# Designing a minibinder against Staphylococcus ComK

The target is the competence protein ComK from Staphylococcus.

Target sequence: MIPHNSYHLLYIQTLQHSEHKTKCCFSTYDMVLPFPIKKVLIYYFEQHNQSYLQRLKLAKRLLAINKLVPLYISDQVVLFPIKHQRAPLQTYINALTIIGLTSTTNGVIITFENNIQLHVDEPYSLIYKKWQESTLLYHLVQKTMQIY

Starting binder sequence: MSEEELTPEEIRRAAKRFEELLEKLAEETATEEEVEELERIMESSRTARRMFRGVRKPVKEMIEEWRRRRRR

The predicted pose of the binder on its target:
Amino acid sequence: MIPHNSYHLLYIQTLQHSEHKTKCCFSTYDMVLPFPIKKVLIYYFEQHNQSYLQRLKLAKRLLAINKLVPLYISDQVVLFPIKHQRAPLQTYINALTIIGLTSTTNGVIITFENNIQLHVDEPYSLIYKKWQESTLLYHLVQKTMQIY
Amino acid sequence: MSEEELTPEEIRRAAKRFEELLEKLAEETATEEEVEELERIMESSRTARRMFRGVRKPVKEMIEEWRRRRRR
């Protein structure tokens, strides 16, 4: 049996002992790439004929925010960061694949489709807020595409 | 011709092999045969083309750089 969402990107993150490397986790597989996370993001945008900088500016305007800005890549991928851009360890999470959040003593467990989980050392309110903002961004971009 | 879908196990195996070969390329320990295998993996099936779509271009650039260094 072939799973339907096998290629759905769930999250990407900087490898803890090598900031030149990025882990990309998909529904069925993961892989570690020898590229810094910003380079991975730029390549994903290029594959969808999008500019990272343009999508960053768009999200800032539509959401009226300036920090931890979600990024619309495609109708299947909206990534939000949970760390400042200058932090050495970065994590970007695909909001469209989250099915649950569970508060823990030391952070939040994010549950994705296929019951894959990621623990993040950030407050529940932050993750929930970013999930909401990313979902809103998704709808705002879709609405904008409808107008044109 | 390459319309087959890979099973979940085949997908994981392809991803693991890709990661291994790419690491060797980045560390400059890959053989020519291994670099050729890396090129093949990315294009070997419809599934593989989907799996590696986001990274195909930068990996091809790494391969070109690797080959240029070997020619001097």

All structures and binding outcomes described here are computed predictions, not measurements.

## Around the target's Tyr7 and Tyr29

The first substitution is M51L, in the binder's helix 3. Met51 rests against the target's Tyr7 and Tyr29, and its backbone hydrogen-bonds to Tyr29. What follows for predicted binding is severe impairment. The mutant cannot be placed on the target with confidence. Leucine is also hydrophobic, but its branched side chain may not fit against these rings as flexible methionine does. The starting design remains the running best.

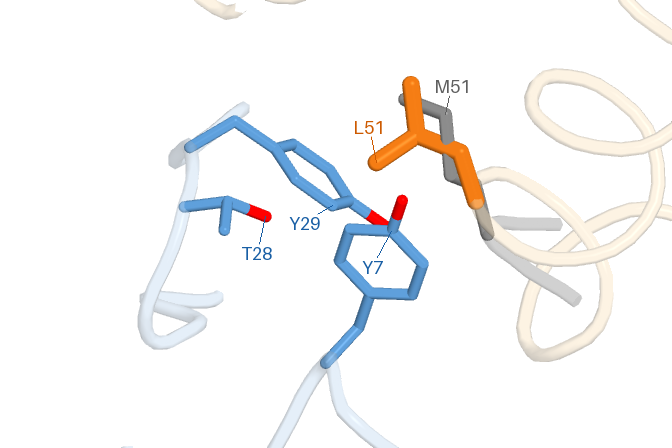
M51L beside target Tyr7, Thr28 and Tyr29, with the old side chain gray, the new one orange and target residues blue. Here and below, any dashes link polar atoms that lie close in one sampled model; only those that persist from model to model count as bonds in the text.

Ala15, in the binder's helix 1, also touches target Tyr29. With A15G in place, the binder is predicted to underperform the running best by a wide margin. No reliable bound arrangement emerges. Glycine removes the contacting methyl group and tends to loosen helices, and either effect could be responsible.

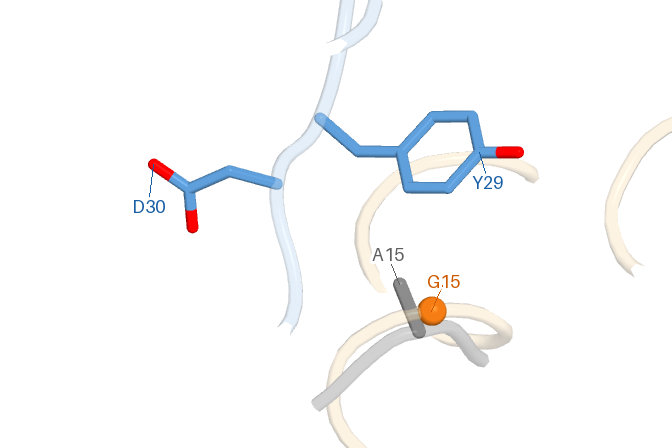
A15G near target Tyr29 and Asp30.

R12S shortens Arg12, another helix 1 residue lying against target Tyr29. Here the computed affinity drops sharply. Serine makes no lasting contact, and binder Ile11 loses target Thr28 while binder Thr47 loses its hydrogen bond to target Tyr7. The long arginine may help seat this whole region.

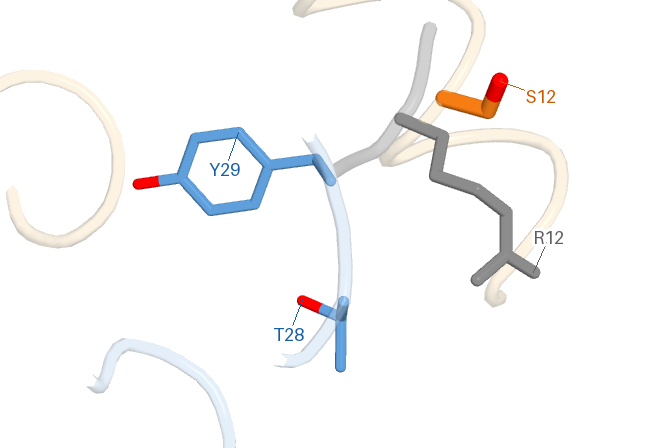
R12S near target Thr28 and Tyr29.

Next door, Ile11 touches target Thr28 and Tyr29. With I11M, the binder is expected to bind more avidly. Methionine keeps both contacts and extends to target Ser6 and Tyr7, so its longer reach probably fills the site better. Binder Pro8 now meets Thr28, and binder Arg12 hydrogen-bonds to that residue's backbone. Binder Glu19 no longer sits close to the like-charged target Asp30, although the hydrogen bond from binder Thr47 to Tyr7 is lost. This mutant becomes the running best.

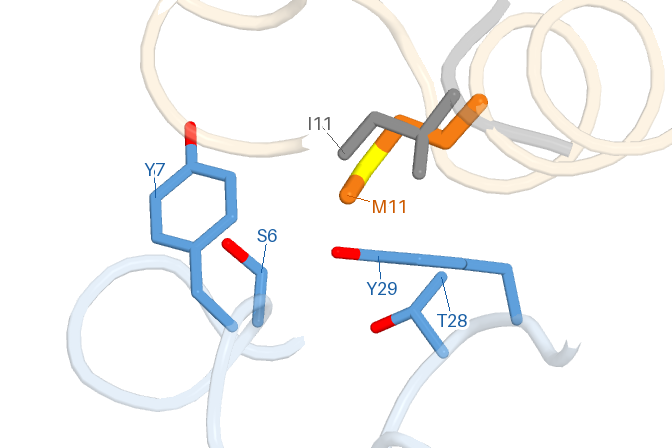
I11M among target Ser6, Tyr7, Thr28 and Tyr29.

## The target strand at Val32

The binder is next changed by E19M. Glu19, in helix 1, leans on target Val32 and hydrogen-bonds to its backbone. The predicted result is a large loss of binding. Methionine touches target Met31 and Val32, and binder Thr47 regains its bond to target Tyr7, but the bond to the strand is gone. Nonpolar contact appears to be a poor replacement for it.

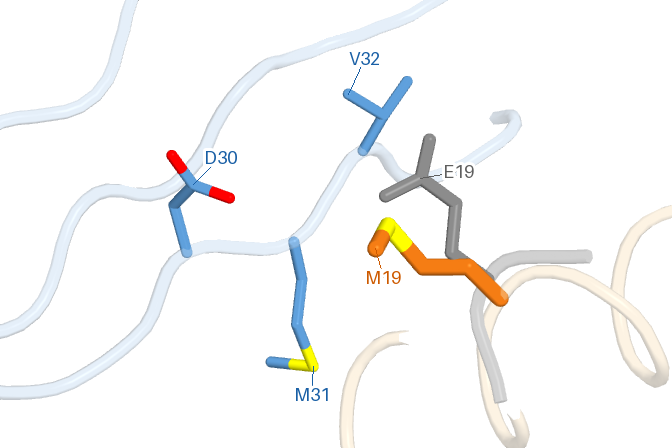
E19M beside target Asp30, Met31 and Val32.

E19R puts a positive charge in place of the same strand-bonded glutamate. In the model, this mutant falls far short of the running best. Arginine still touches target Val32 but makes neither the backbone bond nor a salt bridge to target Asp30. Both substitutions suggest a need for a good hydrogen-bond acceptor, such as a carboxylate.

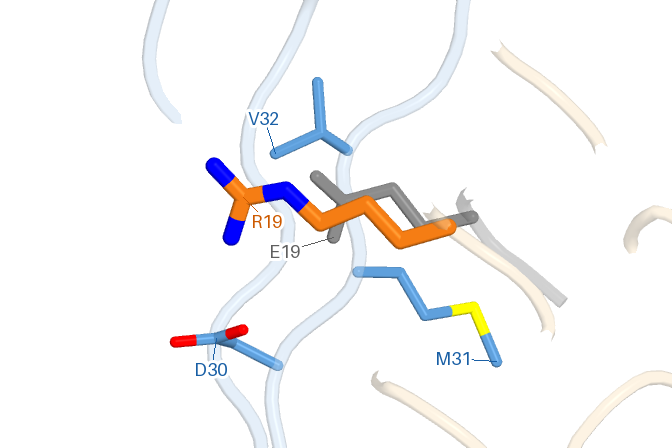
E19R beside target Asp30, Met31 and Val32.

## Beside the target's Tyr7

M11Y introduces a ring where binder Met11 spans target Ser6, Tyr7, Thr28 and Tyr29. Predicted affinity slips. Tyrosine keeps all these partners and adds a hydrogen bond to Tyr7, so the contacts do not explain the decline. Flexible methionine may simply fit better than either a rigid ring or branched isoleucine.

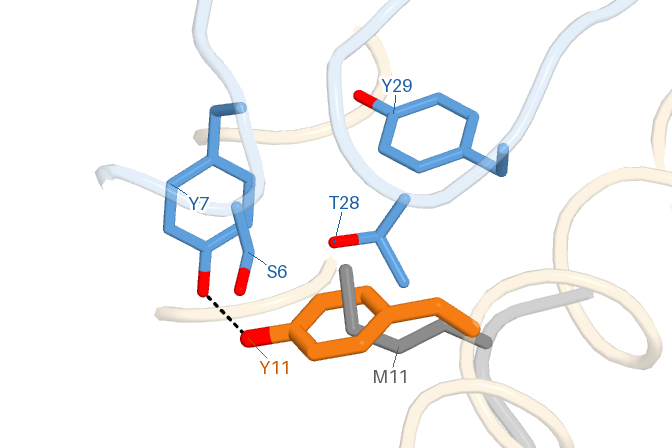
M11Y among target Ser6, Tyr7, Thr28 and Tyr29.

In the running best, Thr47 of helix 3 touches target Tyr7 without hydrogen-bonding to it. With T47S, the binder is expected to hold the target more tightly. Serine keeps the contact and restores the hydrogen bond, and binder Glu5 also bonds to Tyr7. Removing threonine's methyl group may free the hydroxyl to find a better angle. T47S joins I11M in the running best.

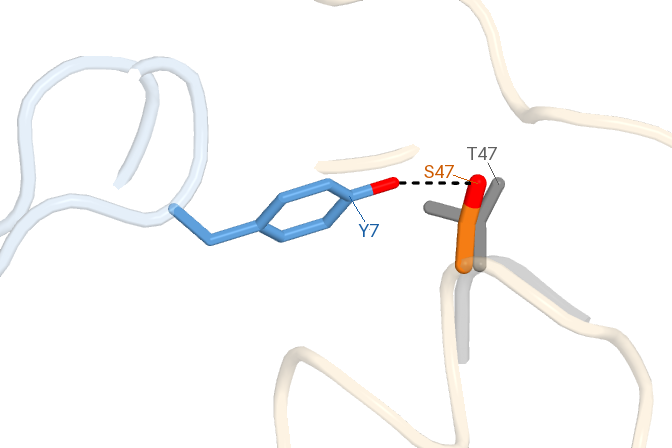
T47S beside target Tyr7.

## The target loop at Lys21

E23Q removes the charge from Glu23, a helix 1 residue that forms a salt bridge with target Lys21. There is essentially no net effect on predicted binding. Glutamine hydrogen-bonds to the lysine instead, which suggests that a neutral polar partner suffices. The running best keeps Glu23.

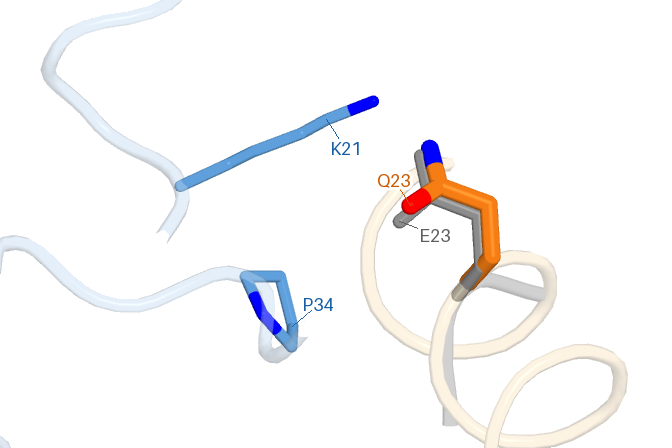
E23Q near target Lys21 and Pro34.

E23R reverses the charge on the binder's side of that salt bridge. This mutant is predicted to underperform the running best. Arginine finds no stable partner, although binder Val55 and Pro58 gain contacts with target Leu33 and Phe35, respectively. Unlike glutamate or glutamine, arginine cannot accept a side-chain hydrogen bond from Lys21, and it probably repels the lysine.

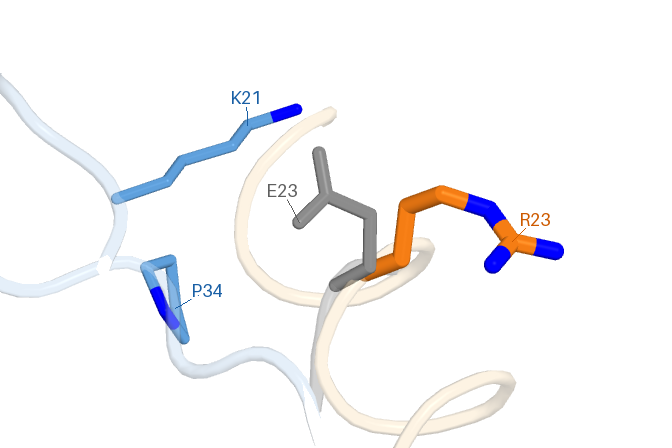
E23R near target Lys21 and Pro34.

## From the target's N-terminal region to its helix at Gln47

E5I and R53K are made together. Glu5, in a binder loop, hydrogen-bonds to target Tyr7, while Arg53 in helix 3 lies against target Gln47. Computed affinity is roughly preserved. Isoleucine gives up the hydrogen bond and meets target Ile2, and lysine keeps the Gln47 contact. Both positions may be tolerant, or the effects may cancel. Neither substitution is carried forward.

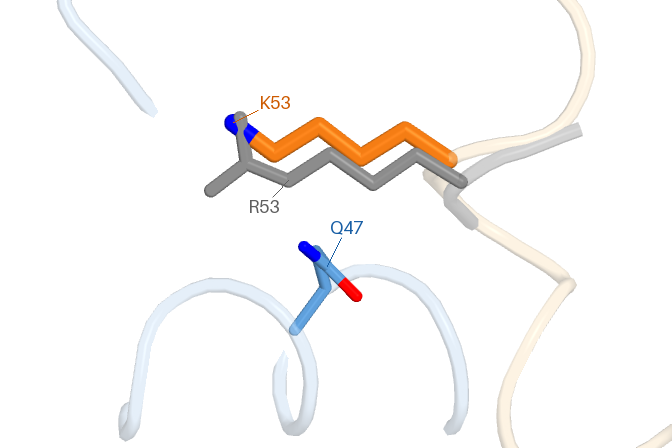
R53K beside target Gln47.

R12L replaces binder Arg12, which now bonds to the backbone of target Thr28 as well as touching Tyr29. The mutant is expected to bind far less avidly. The model finds no convincing placement for it. Since neither serine nor leucine serves, the position seems to need arginine's combination of length and a hydrogen-bonding tip.

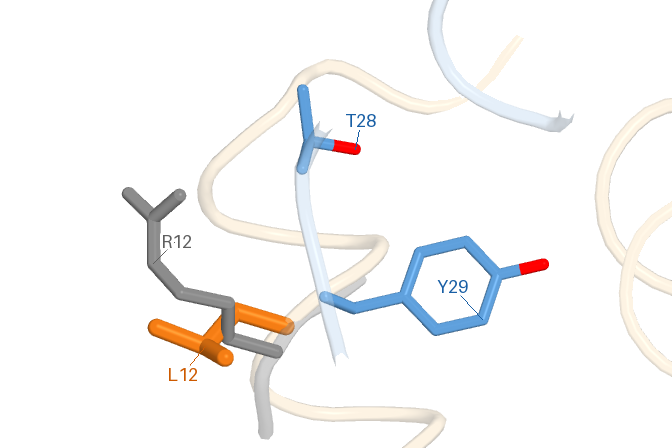
R12L near target Thr28 and Tyr29.

F18L and P58A alter both contacting helices: Phe18 in helix 1 meets target Met31, and Pro58 in helix 3 meets target Tyr43. Predicted binding is heavily impaired. Both contacts survive, Ala58 adds target Phe35, and binder Val55 gains target Leu33. However, binder Pro8 and Ser47 no longer nestle against target Thr28 and Tyr7, respectively. The binder may have shifted, but neither substitution can be blamed alone.

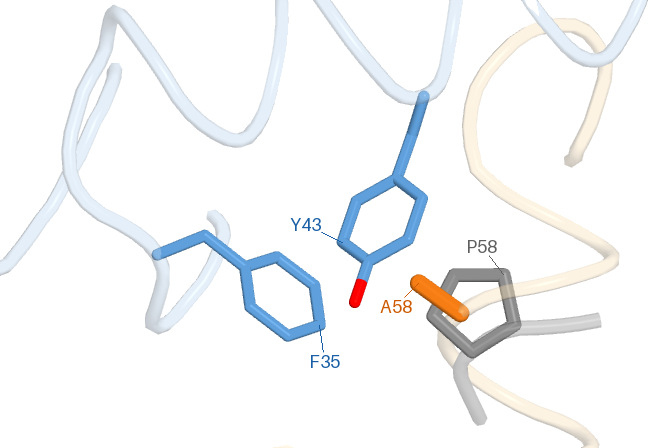
P58A near target Phe35 and Tyr43.

M51I and R53N both fall in helix 3, where Met51 contacts target Tyr7 and Tyr29, and Arg53 contacts target Gln47. With the pair in place, the binder trails far behind the running best in the prediction. Isoleucine still touches both tyrosines, but asparagine only grazes Gln47, and binder Glu5 and Ser47 lose their hydrogen bonds to Tyr7. Branching at position 51 may disturb that site, though the effects of the two substitutions cannot be separated.

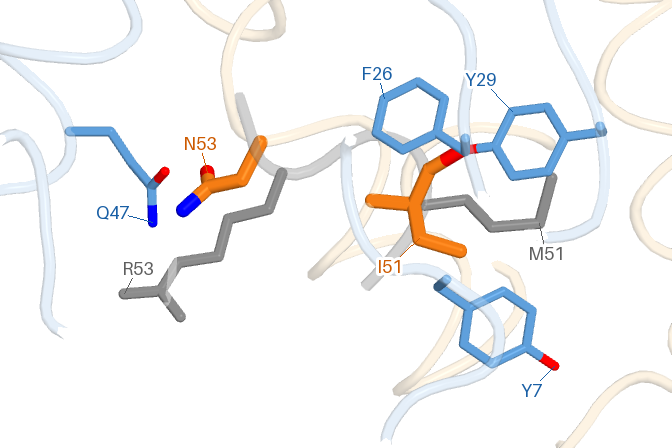
M51I and R53N with target Tyr7, Phe26, Tyr29 and Gln47.

M51L is now made on a binder carrying I11M and T47S, in which Met51 still lies against target Tyr7 and Tyr29. Modelled affinity falls steeply. Again there is no dependable bound structure, so the nearby improvements apparently do not relax the preference for methionine.

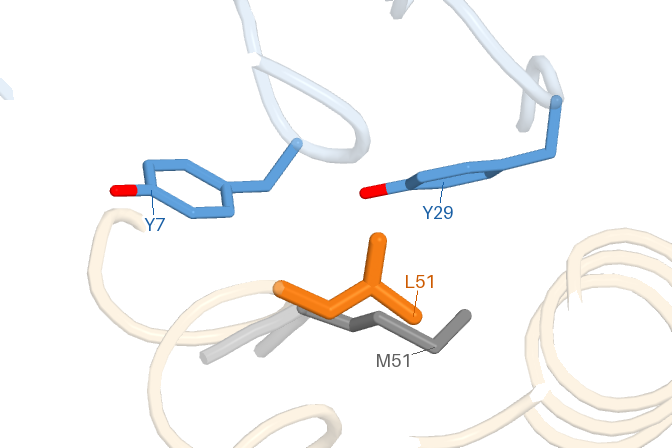
M51L beside target Tyr7 and Tyr29.

S47K lengthens binder Ser47, which both touches and hydrogen-bonds to target Tyr7. The mutant is expected to bind less tightly. Lysine stays against the tyrosine but loses the bond, while binder Val55 gains contact with target Leu33. As the comparison with threonine also suggests, a small, well-oriented hydroxyl probably suits this spot.

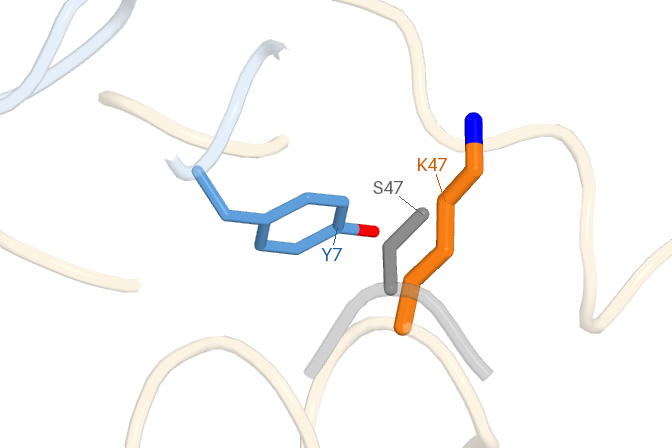
S47K beside target Tyr7.

## The target surface around Pro34 and Tyr43

The binder is changed by L22R in helix 1, where Leu22 sits against target Pro34. What follows is a major loss of predicted binding. The mutant has no well-defined position on the target. A likely cause is the cost of pressing a charged group onto a nonpolar surface.

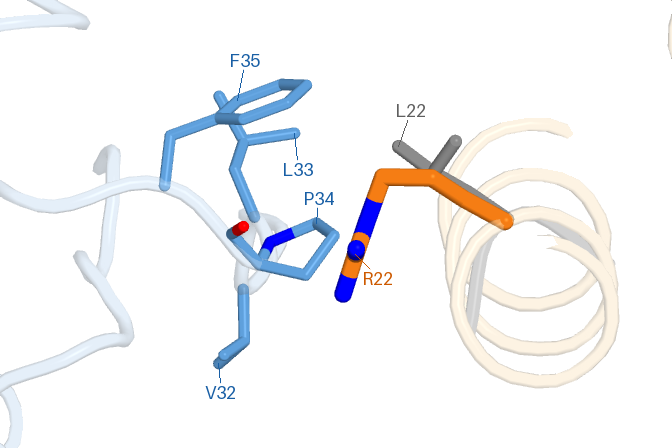
L22R, laid onto the earlier design's pose, near target Val32, Leu33, Pro34 and Phe35.

G54V and V55L enlarge neighbors in helix 3. Gly54 only brushes target Tyr43 and Gln47, and Val55 scarcely reaches target Leu33. With both in place, the binder is predicted to outperform the running best. Val54 settles against target Tyr43, Tyr44 and Gln47, and Leu55 makes full contact with Leu33. The added bulk probably fills spare room, and replacing glycine may steady the helix. The credit belongs to the pair, and both are kept.

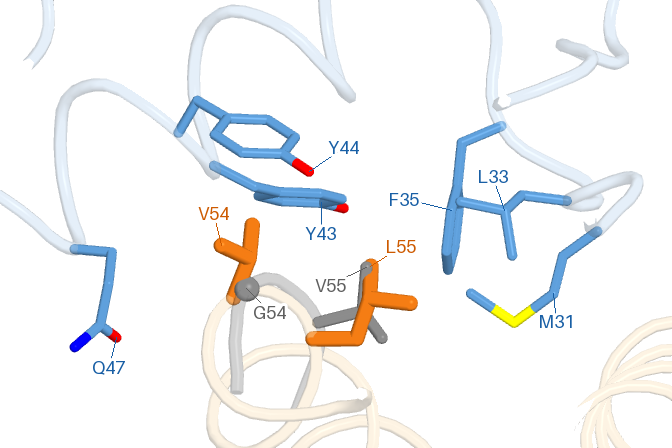
G54V and V55L with target Met31, Leu33, Phe35, Tyr43, Tyr44 and Gln47.

## The whole interface

The best design overall carries I11M, T47S, G54V and V55L. It is predicted to bind far better than the starting design, and its interface is modelled with confidence.

Final binder sequence: MSEEELTPEEMRRAAKRFEELLEKLAEETATEEEVEELERIMESSRSARRMFRVLRKPVKEMIEEWRRRRRR

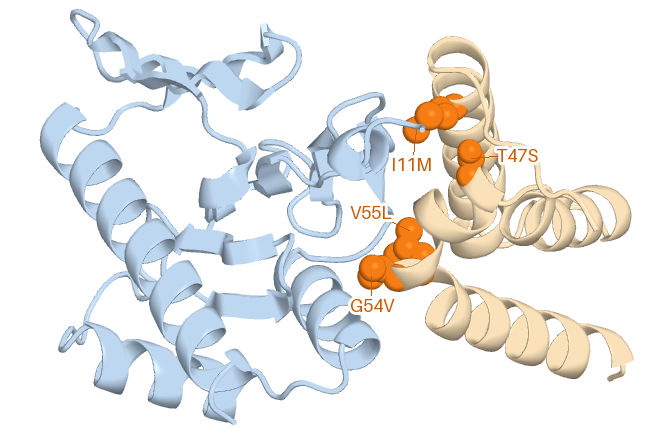
The final complex, with the target pale blue, the binder pale orange and the side chains that differ from the start as orange spheres.

Around the target's Tyr7 and Tyr29, the predictions favor flexible methionines at binder positions 11 and 51, supported by Arg12, Ala15 and the small hydroxyl of Ser47. They favor glutamate at binder position 19 to bond with the backbone of target Val32, and either glutamate or glutamine at 23 to meet target Lys21. The more nonpolar surface is best served by binder Leu22 against target Pro34 and Phe35, and by the binder pair Val54 and Leu55 against target Tyr43, Tyr44 and Leu33.

In the binder, the predictions disfavor arginine at 19, 22 or 23, lysine at 47, glycine at 15, and serine or leucine at 12. They also caution against treating hydrophobic side chains as interchangeable: leucine at 51, tyrosine at 11 and the combination of F18L with P58A all lower computed affinity. Added nonpolar contact is favored where it appears to fill a gap, but not where it costs the hydrogen bond to the target's strand.